An aspartate in a loop, flanked by a tyrosine and a run of glycines, marked one side of the binding site on the target, an archaeal TfoX N-terminal domain-containing protein. The site also held two consecutive methionines and several charged residues. All binding effects described here were inferred from computed structures, and none was tested by experiment.

Target sequence: MPSGANSLEKVRSVLPEITARKMMGEYLLYMDGILFGGIYDDRLLLKITKASSTMLKEYDSALPYDGGGEMILFSEPYDEELLKKVVMAMVPELRK

Starting minibinder, 94 residues: MSFEERLRRAAERFKRIVERYRRVRGVERLLRDYDKYEQFFEEFERGEALDQLSDLSPEDQEEFLRSVQRFMDRLERAVDREERSGKGGKKKKR

Co-folded model of the target and the binder:
């Protein structure tokens, strides 16, 4: 099922600075122009980086879609402070 | 080869796989995410998808292309299985 706008709004309430692009019925999420994750089947998935893997050790992994690469599932209910910290740590790692 | 041309070749492959299966049954039931890829390639043909991907870094472009190729491989294998199970047999004209 495609991801709904309510899922995007939940993430934006925590990270108001992100931008989103709709692709394949899902959302690609950008912070400072850097793709850090997405919303896939109403799930917030984050790229695996040194920061995200270290800070989210207890979080499960998931595939965004058939054929996609493994990501970290940031499951609800959102730990909002953690989400802010991890995304801000990921952005410098992903900026080349 | 450019990202756009690589994506165009992927779209052509997708069409060929789908056309093989349409002669037997609907392909949308073979893999969970078929409809997402179909929608994407329809948007690509309308010139609407490349803007969605314009912000991808070269690394992200490569990962997307790999994801597409992995999906196509899985779809093609699923189509092959359907054809061998007898669902790909000829249908009489009526």

The binder initially rested Tyr37 and Phe40 (helix 2), Leu53 (helix 3) and Phe64 (helix 4) against the target's Met23–Met24 patch. Helices 2 and 4 also met the target's Asp66 loop, and salt bridges reached target Arg21, Glu26, Asp41 and Lys47. Each design was compared with its parent, the best sequence at that point.

D51E/Q52N/S67G was a better predicted binder and became the parent. In helix 3, Gln52 had only grazed the target, whereas Asn52 lay against target Lys22 and hydrogen-bonded to its backbone. Glu51 remained peripheral, and binder Gly67 gave up the serine's hydrogen bond to target Gly67. The shorter amide may have suited the target strand, although no replacement was tested alone.

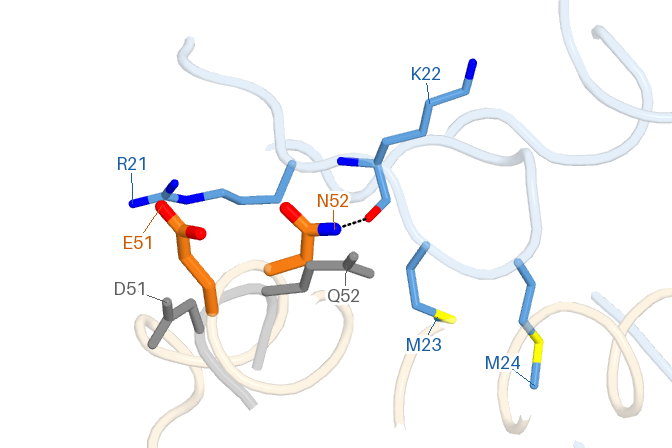
Q52N and D51E beside target Arg21 to Met24, with old side chains in gray, new ones in orange and target residues in blue. Here and below, any dashes link polar atoms that lie close in one sampled model; some don't hold up in repeat predictions, and the text doesn't count them.

L53D/D55H/F71N was predicted to weaken binding greatly and was discarded. No reliable complex emerged. In the parent, Leu53 had covered target Met23, Asp55 had paired with target Arg21, and Phe71 had leaned on target Asp66. Making hydrophobic contacts polar while removing a salt bridge was probably costly.

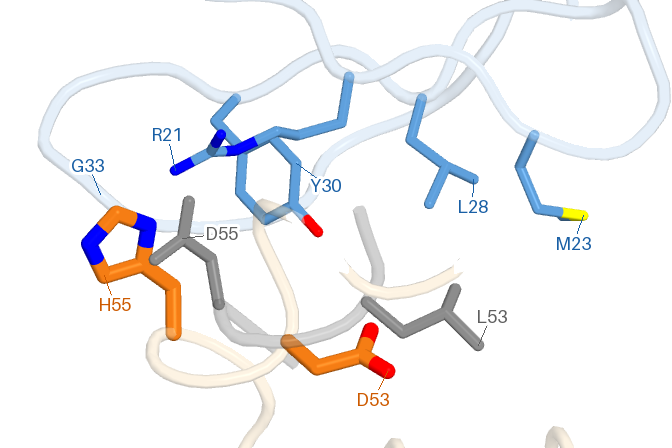
L53D and D55H overlaid on the parent's pose, near target Arg21, Met23, Leu28 and Tyr30.

R32Y/K36M was a far poorer predicted binder, with no dependable placement on the target. Within helix 2, Arg32 had only brushed target Asp66, but Lys36 had formed salt bridges with target Glu26 and Asp41. Methionine offered similar length without the charge, which likely left those carboxylates uncompensated.

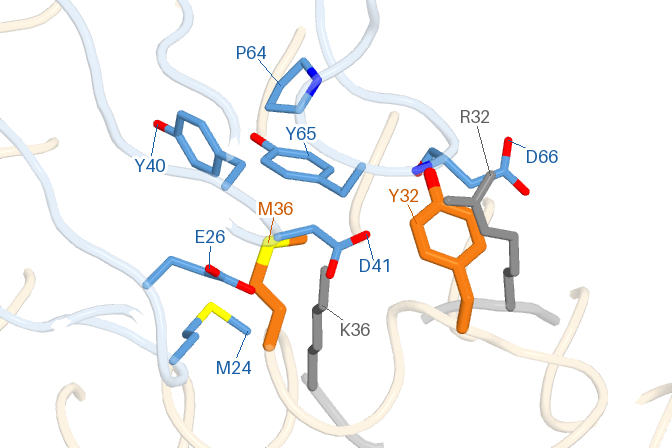
K36M and R32Y with target Met24, Glu26, Asp41 and Asp66.

For L31H/F64H/G67A, the predicted effect was strongly negative, and the binding mode became uncertain. Binder Leu31 and Gly67 had scarcely reached the target's Asp66 loop, while Phe64 had sat against target Met23 and Met24. A smaller, polar histidine may have matched these methionines poorly, though the other replacements could have contributed.

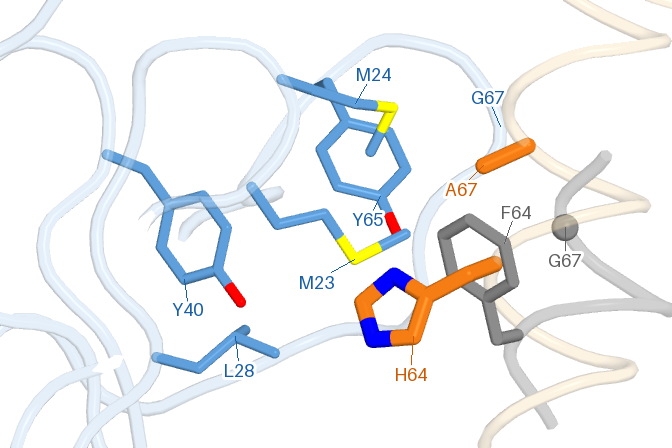
F64H and G67A with target Met23, Met24, Tyr65 and Gly67.

N52H/L56F was predicted to weaken binding sharply. Phe56, in the loop after helix 3, contacted target Leu28 and Leu35 more fully than leucine had, and binder Arg32 gained a salt bridge to target Asp41. His52, however, lost the hydrogen bond to the backbone of target Lys22, a loss that may have outweighed the added packing.

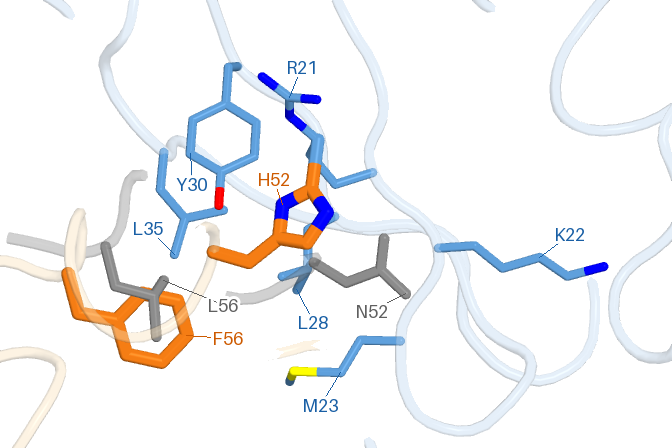
N52H and L56F with target Arg21, Lys22, Leu28 and Leu35.

K36Y/R70T gave a much poorer predicted binder that could not be positioned reliably. Tyrosine could not reproduce the ionic pairing of Lys36 with target Glu26 and Asp41. In helix 4, threonine was probably too short to reach the backbone of target Gly67, as Arg70 had.

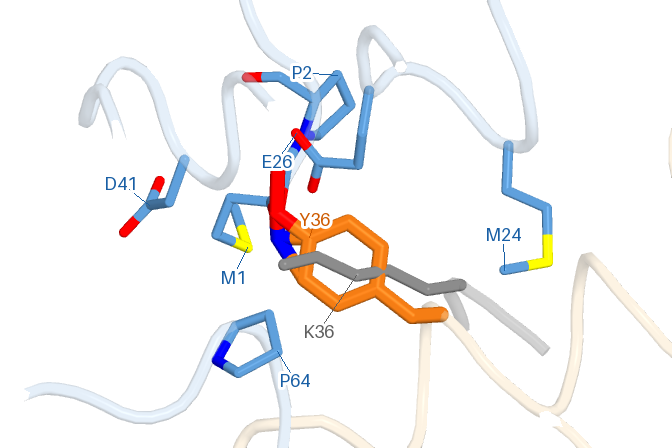
K36Y with target Met24, Glu26 and Asp41.

The predicted effect of D33S/N52D was negative, so the parent was retained. Asp33 in helix 2 had hydrogen-bonded to the backbone of target Asp66; Ser33 kept that link and added bonding to the side chain. Asp52 stayed against target Lys22 but lost its backbone hydrogen bond, plausibly because a carboxylate lacks the donor that an amide provides.

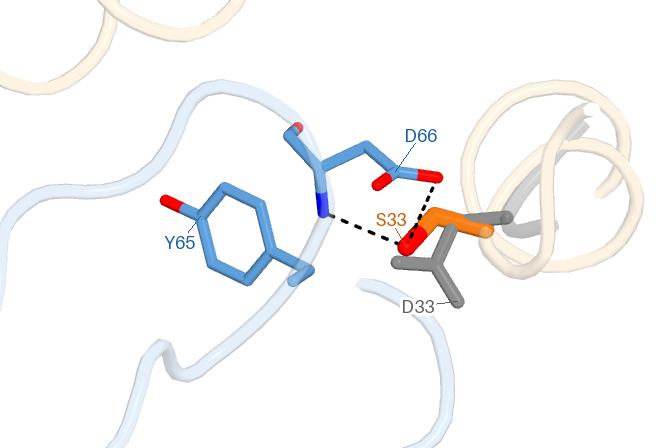
D33S beside target Tyr65 and Asp66.

K36I/D60E was predicted to weaken binding severely, leaving no credible bound arrangement. Isoleucine removed the positive charge facing target Glu26 and Asp41. Glu60 conserved the charge of Asp60, which had paired with target Lys47 and touched target Leu35 from helix 4, but its extra length may have disturbed that fit.

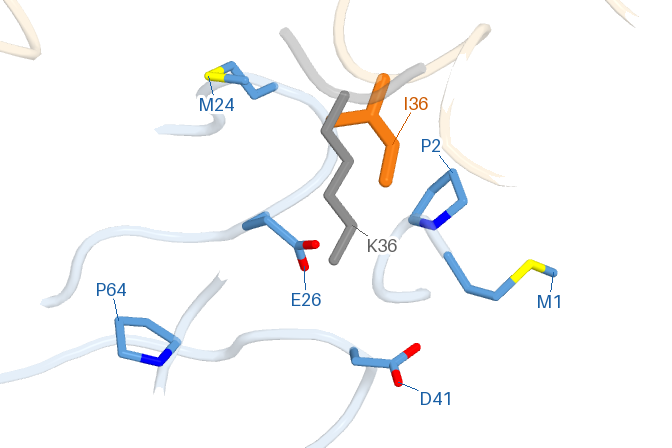
K36I near target Met24, Glu26 and Asp41.

L53I/D55T/L56M left predicted binding essentially unchanged and was not adopted. Ile53 preserved contact with target Met23, and Met56 settled against target Leu28. Thr55 exchanged the salt bridge to target Arg21 for packing there and a hydrogen bond to target Tyr30. That salt bridge thus appeared replaceable in this setting.

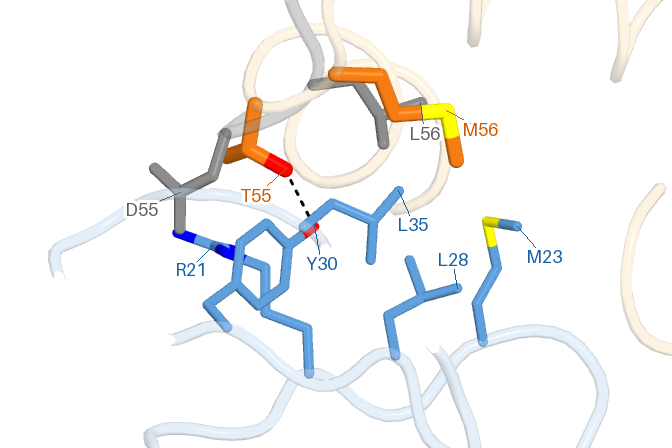
D55T and L56M with target Arg21, Leu28, Tyr30 and Leu35.

D33S/Q39R was predicted to strengthen binding and was carried forward. Ser33 again hydrogen-bonded to both backbone and side chain of target Asp66, and the backbone of binder Arg32 joined in. Farther along helix 2, Arg39 lay against target Met24, which glutamine had hardly reached. Since D33S was shared with D33S/N52D, the contrast suggested a cost from Asp52, a benefit from Arg39, or both.

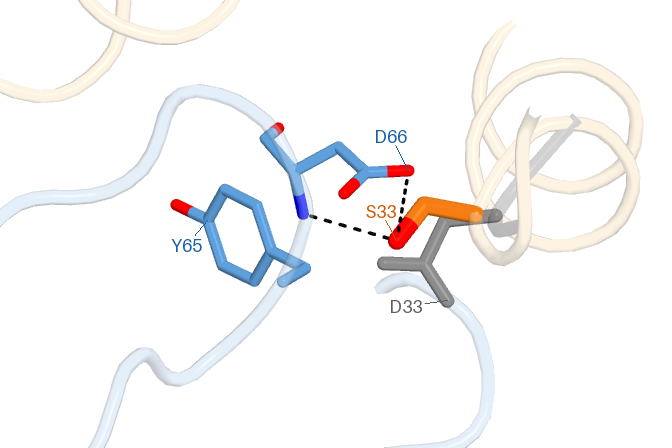
D33S with target Tyr65 and Asp66.

S33K/E51I/F71H was a far poorer predicted binder, without a trustworthy model of the complex. Lysine might have seemed complementary to target Asp66, but was perhaps too long for the close hydrogen bonding of Ser33. His71 altered the ring resting on that same aspartate, while Glu51 had been marginal to target Arg21.

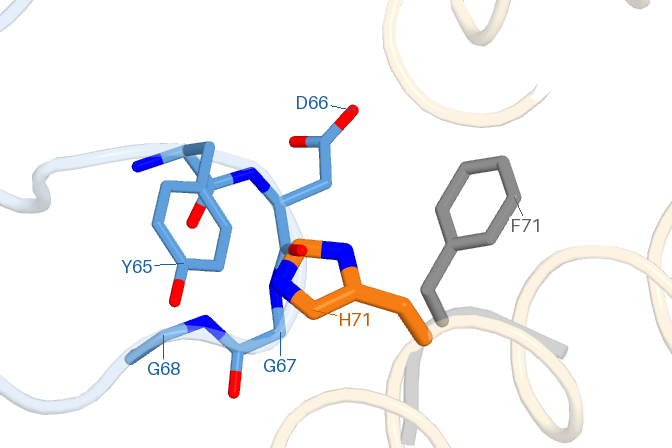
F71H overlaid on the parent's pose, beside target Tyr65 to Gly68.

L31E/L53G/F71M had a strongly negative predicted effect. Met71 still touched target Asp66, but Glu31 and Gly53 lost the leucines' faint target contacts, and backbone-mediated hydrogen bonds from binder Arg32 and Ser33 to that aspartate disappeared. Glycine may also have destabilized helix 3.

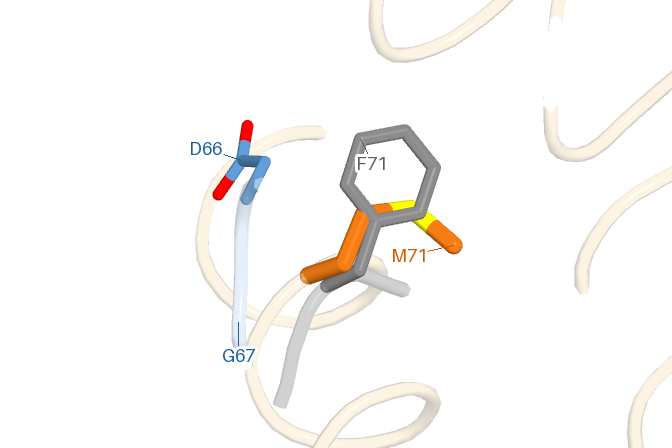
F71M beside target Asp66 and Gly67.

N52E/V68P/R74K was predicted to weaken binding greatly, and its orientation on the target was unresolved. Glu52 removed the amide that had bonded to target Lys22, while Lys74 retained the charge facing target Asp66. Val68 had made no consistent target contact, but proline there could have distorted helix 4.

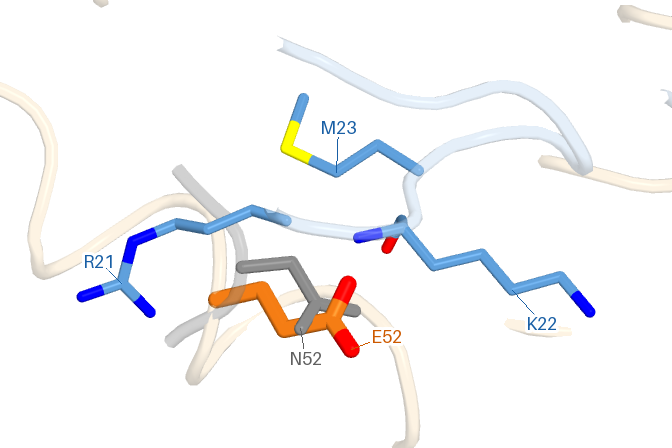
N52E with target Arg21, Lys22 and Met23.

Y37F/D55E was a poorer predicted binder. Phe37 kept the ring contacts with target Met24 and Tyr65 but, lacking the hydroxyl, lost the hydrogen bond to the backbone of target Asp66. Glu55, despite its conserved charge, no longer formed the salt bridge with target Arg21 or rested on target Tyr30.

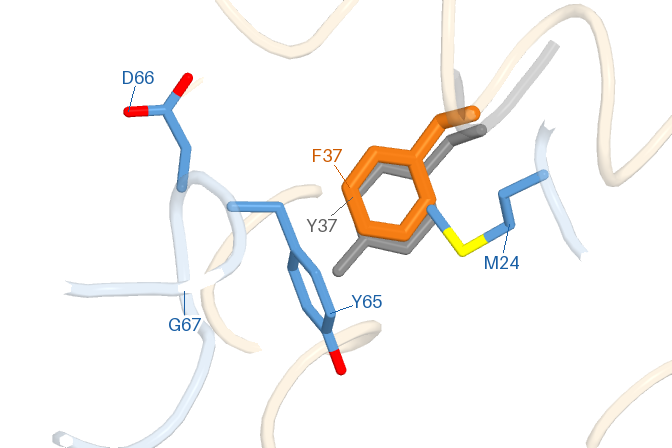
Y37F with target Met24, Tyr65 and Asp66.

With R32E/S33K/R74K, the predicted effect was strongly negative, and no convincing complex formed. All the replaced residues had engaged target Asp66. Glu32 brought negative charge toward an acidic surface, and Lys33 again put a long side chain where serine had fitted closely; either could have disrupted the interface.

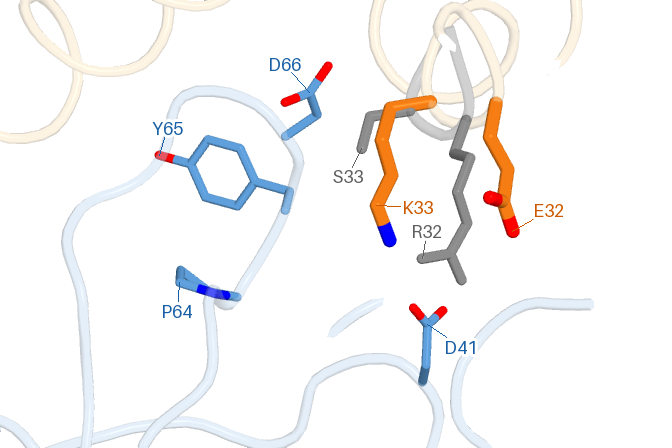
S33K and R32E with target Asp41, Tyr65 and Asp66.

L31Q/Y37F/D55A was a far better predicted binder and became the parent. Phe37 stayed on target Met24 and Tyr65, Ala55 touched target Arg21 without a salt bridge, and Gln31 made no persistent contact. Binder Leu30, Arg32 and Lys36 gained packing against target Asp66, Asp41 and Glu26, respectively, although some hydrogen bonding to Asp66 was lost. Comparison with Y37F/D55E pointed to Ala55 or Gln31, but the contacts did not explain the size of the gain.

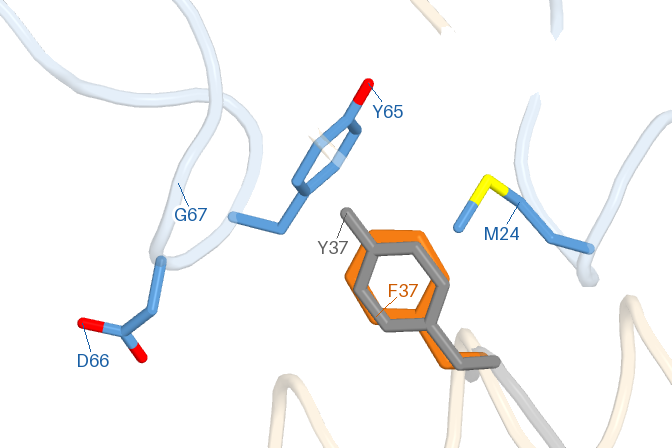
Y37F near target Met24, Tyr65, Asp66 and Gly67.

E4V/R74L was predicted to strengthen binding and was kept. Leu74 traded the arginine's salt bridge with target Asp66 for packing against it. Binder Phe64 gained contact with target Met24, while binder Arg70 lost its hydrogen bond to target Gly67. Helix 4 may have seated differently, but an indirect effect of Val4, off the interface in helix 1, remained possible.

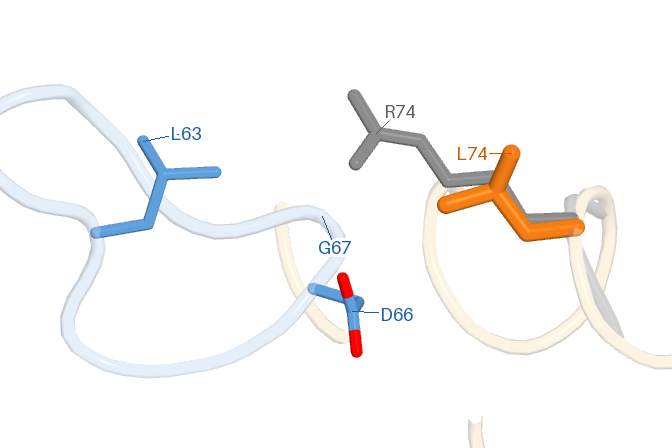
R74L with target Leu63, Asp66 and Gly67.

K36E/A55M/R70W was a much poorer predicted binder, with no well-defined binding mode. Glu36 reversed the charge facing target Glu26 and Asp41, probably turning attraction into repulsion. Met55 and Trp70 also added bulk where the parent had touched target Arg21 and Gly67.

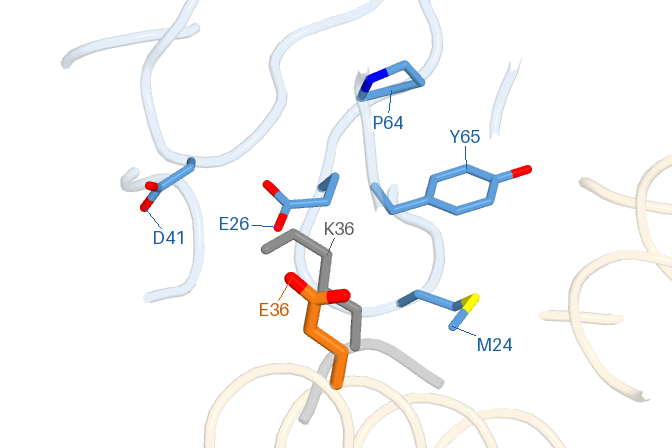
K36E with target Met24, Glu26, Asp41 and Tyr65.

The best design overall carried E4V/L31Q/D33S/Y37F/Q39R/D51E/Q52N/D55A/S67G/R74L. It was a far better predicted binder than the starting sequence, and its interface was modeled with confidence.

Final sequence: MSFVERLRRAAERFKRIVERYRRVRGVERLQRSYDKFERFFEEFERGEALENLSALSPEDQEEFLRGVQRFMDLLERAVDREERSGKGGKKKKR

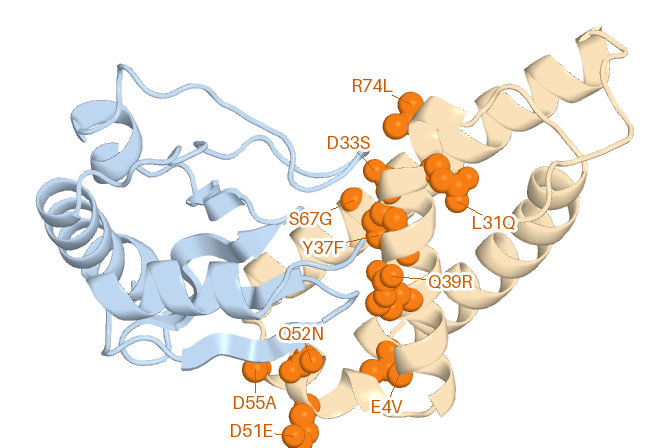
The final complex, with the target in pale blue, the binder in pale orange and side chains that differ from the start as orange spheres.

Taken together, the predictions favored hydrophobic cover for target Met23 and Met24, supplied by binder Phe37, Phe40 and Phe64 and bordered by Arg39. Around it, they favored positive charge at binder position 36 facing target Glu26 and Asp41, supported by Arg32, and a short amide at 52 for the backbone of target Lys22. Binder Asp60 remained paired with target Lys47. Target Asp66 was best accommodated by a small hydroxyl side chain at 33 and packing from binder Leu30, Phe71 and Leu74, with binder Arg70 against neighboring target Gly67. The salt bridges from positions 55 and 74 appeared dispensable, and alanine sufficed at 55.

The predictions disfavored designs that removed Lys36, placed lysine at 33, replaced Asn52 with histidine or an acid, made positions 53, 64 or 71 polar, or introduced glycine at 53 or proline at 68. Because every design combined replacements, these preferences remained inferences about individual positions.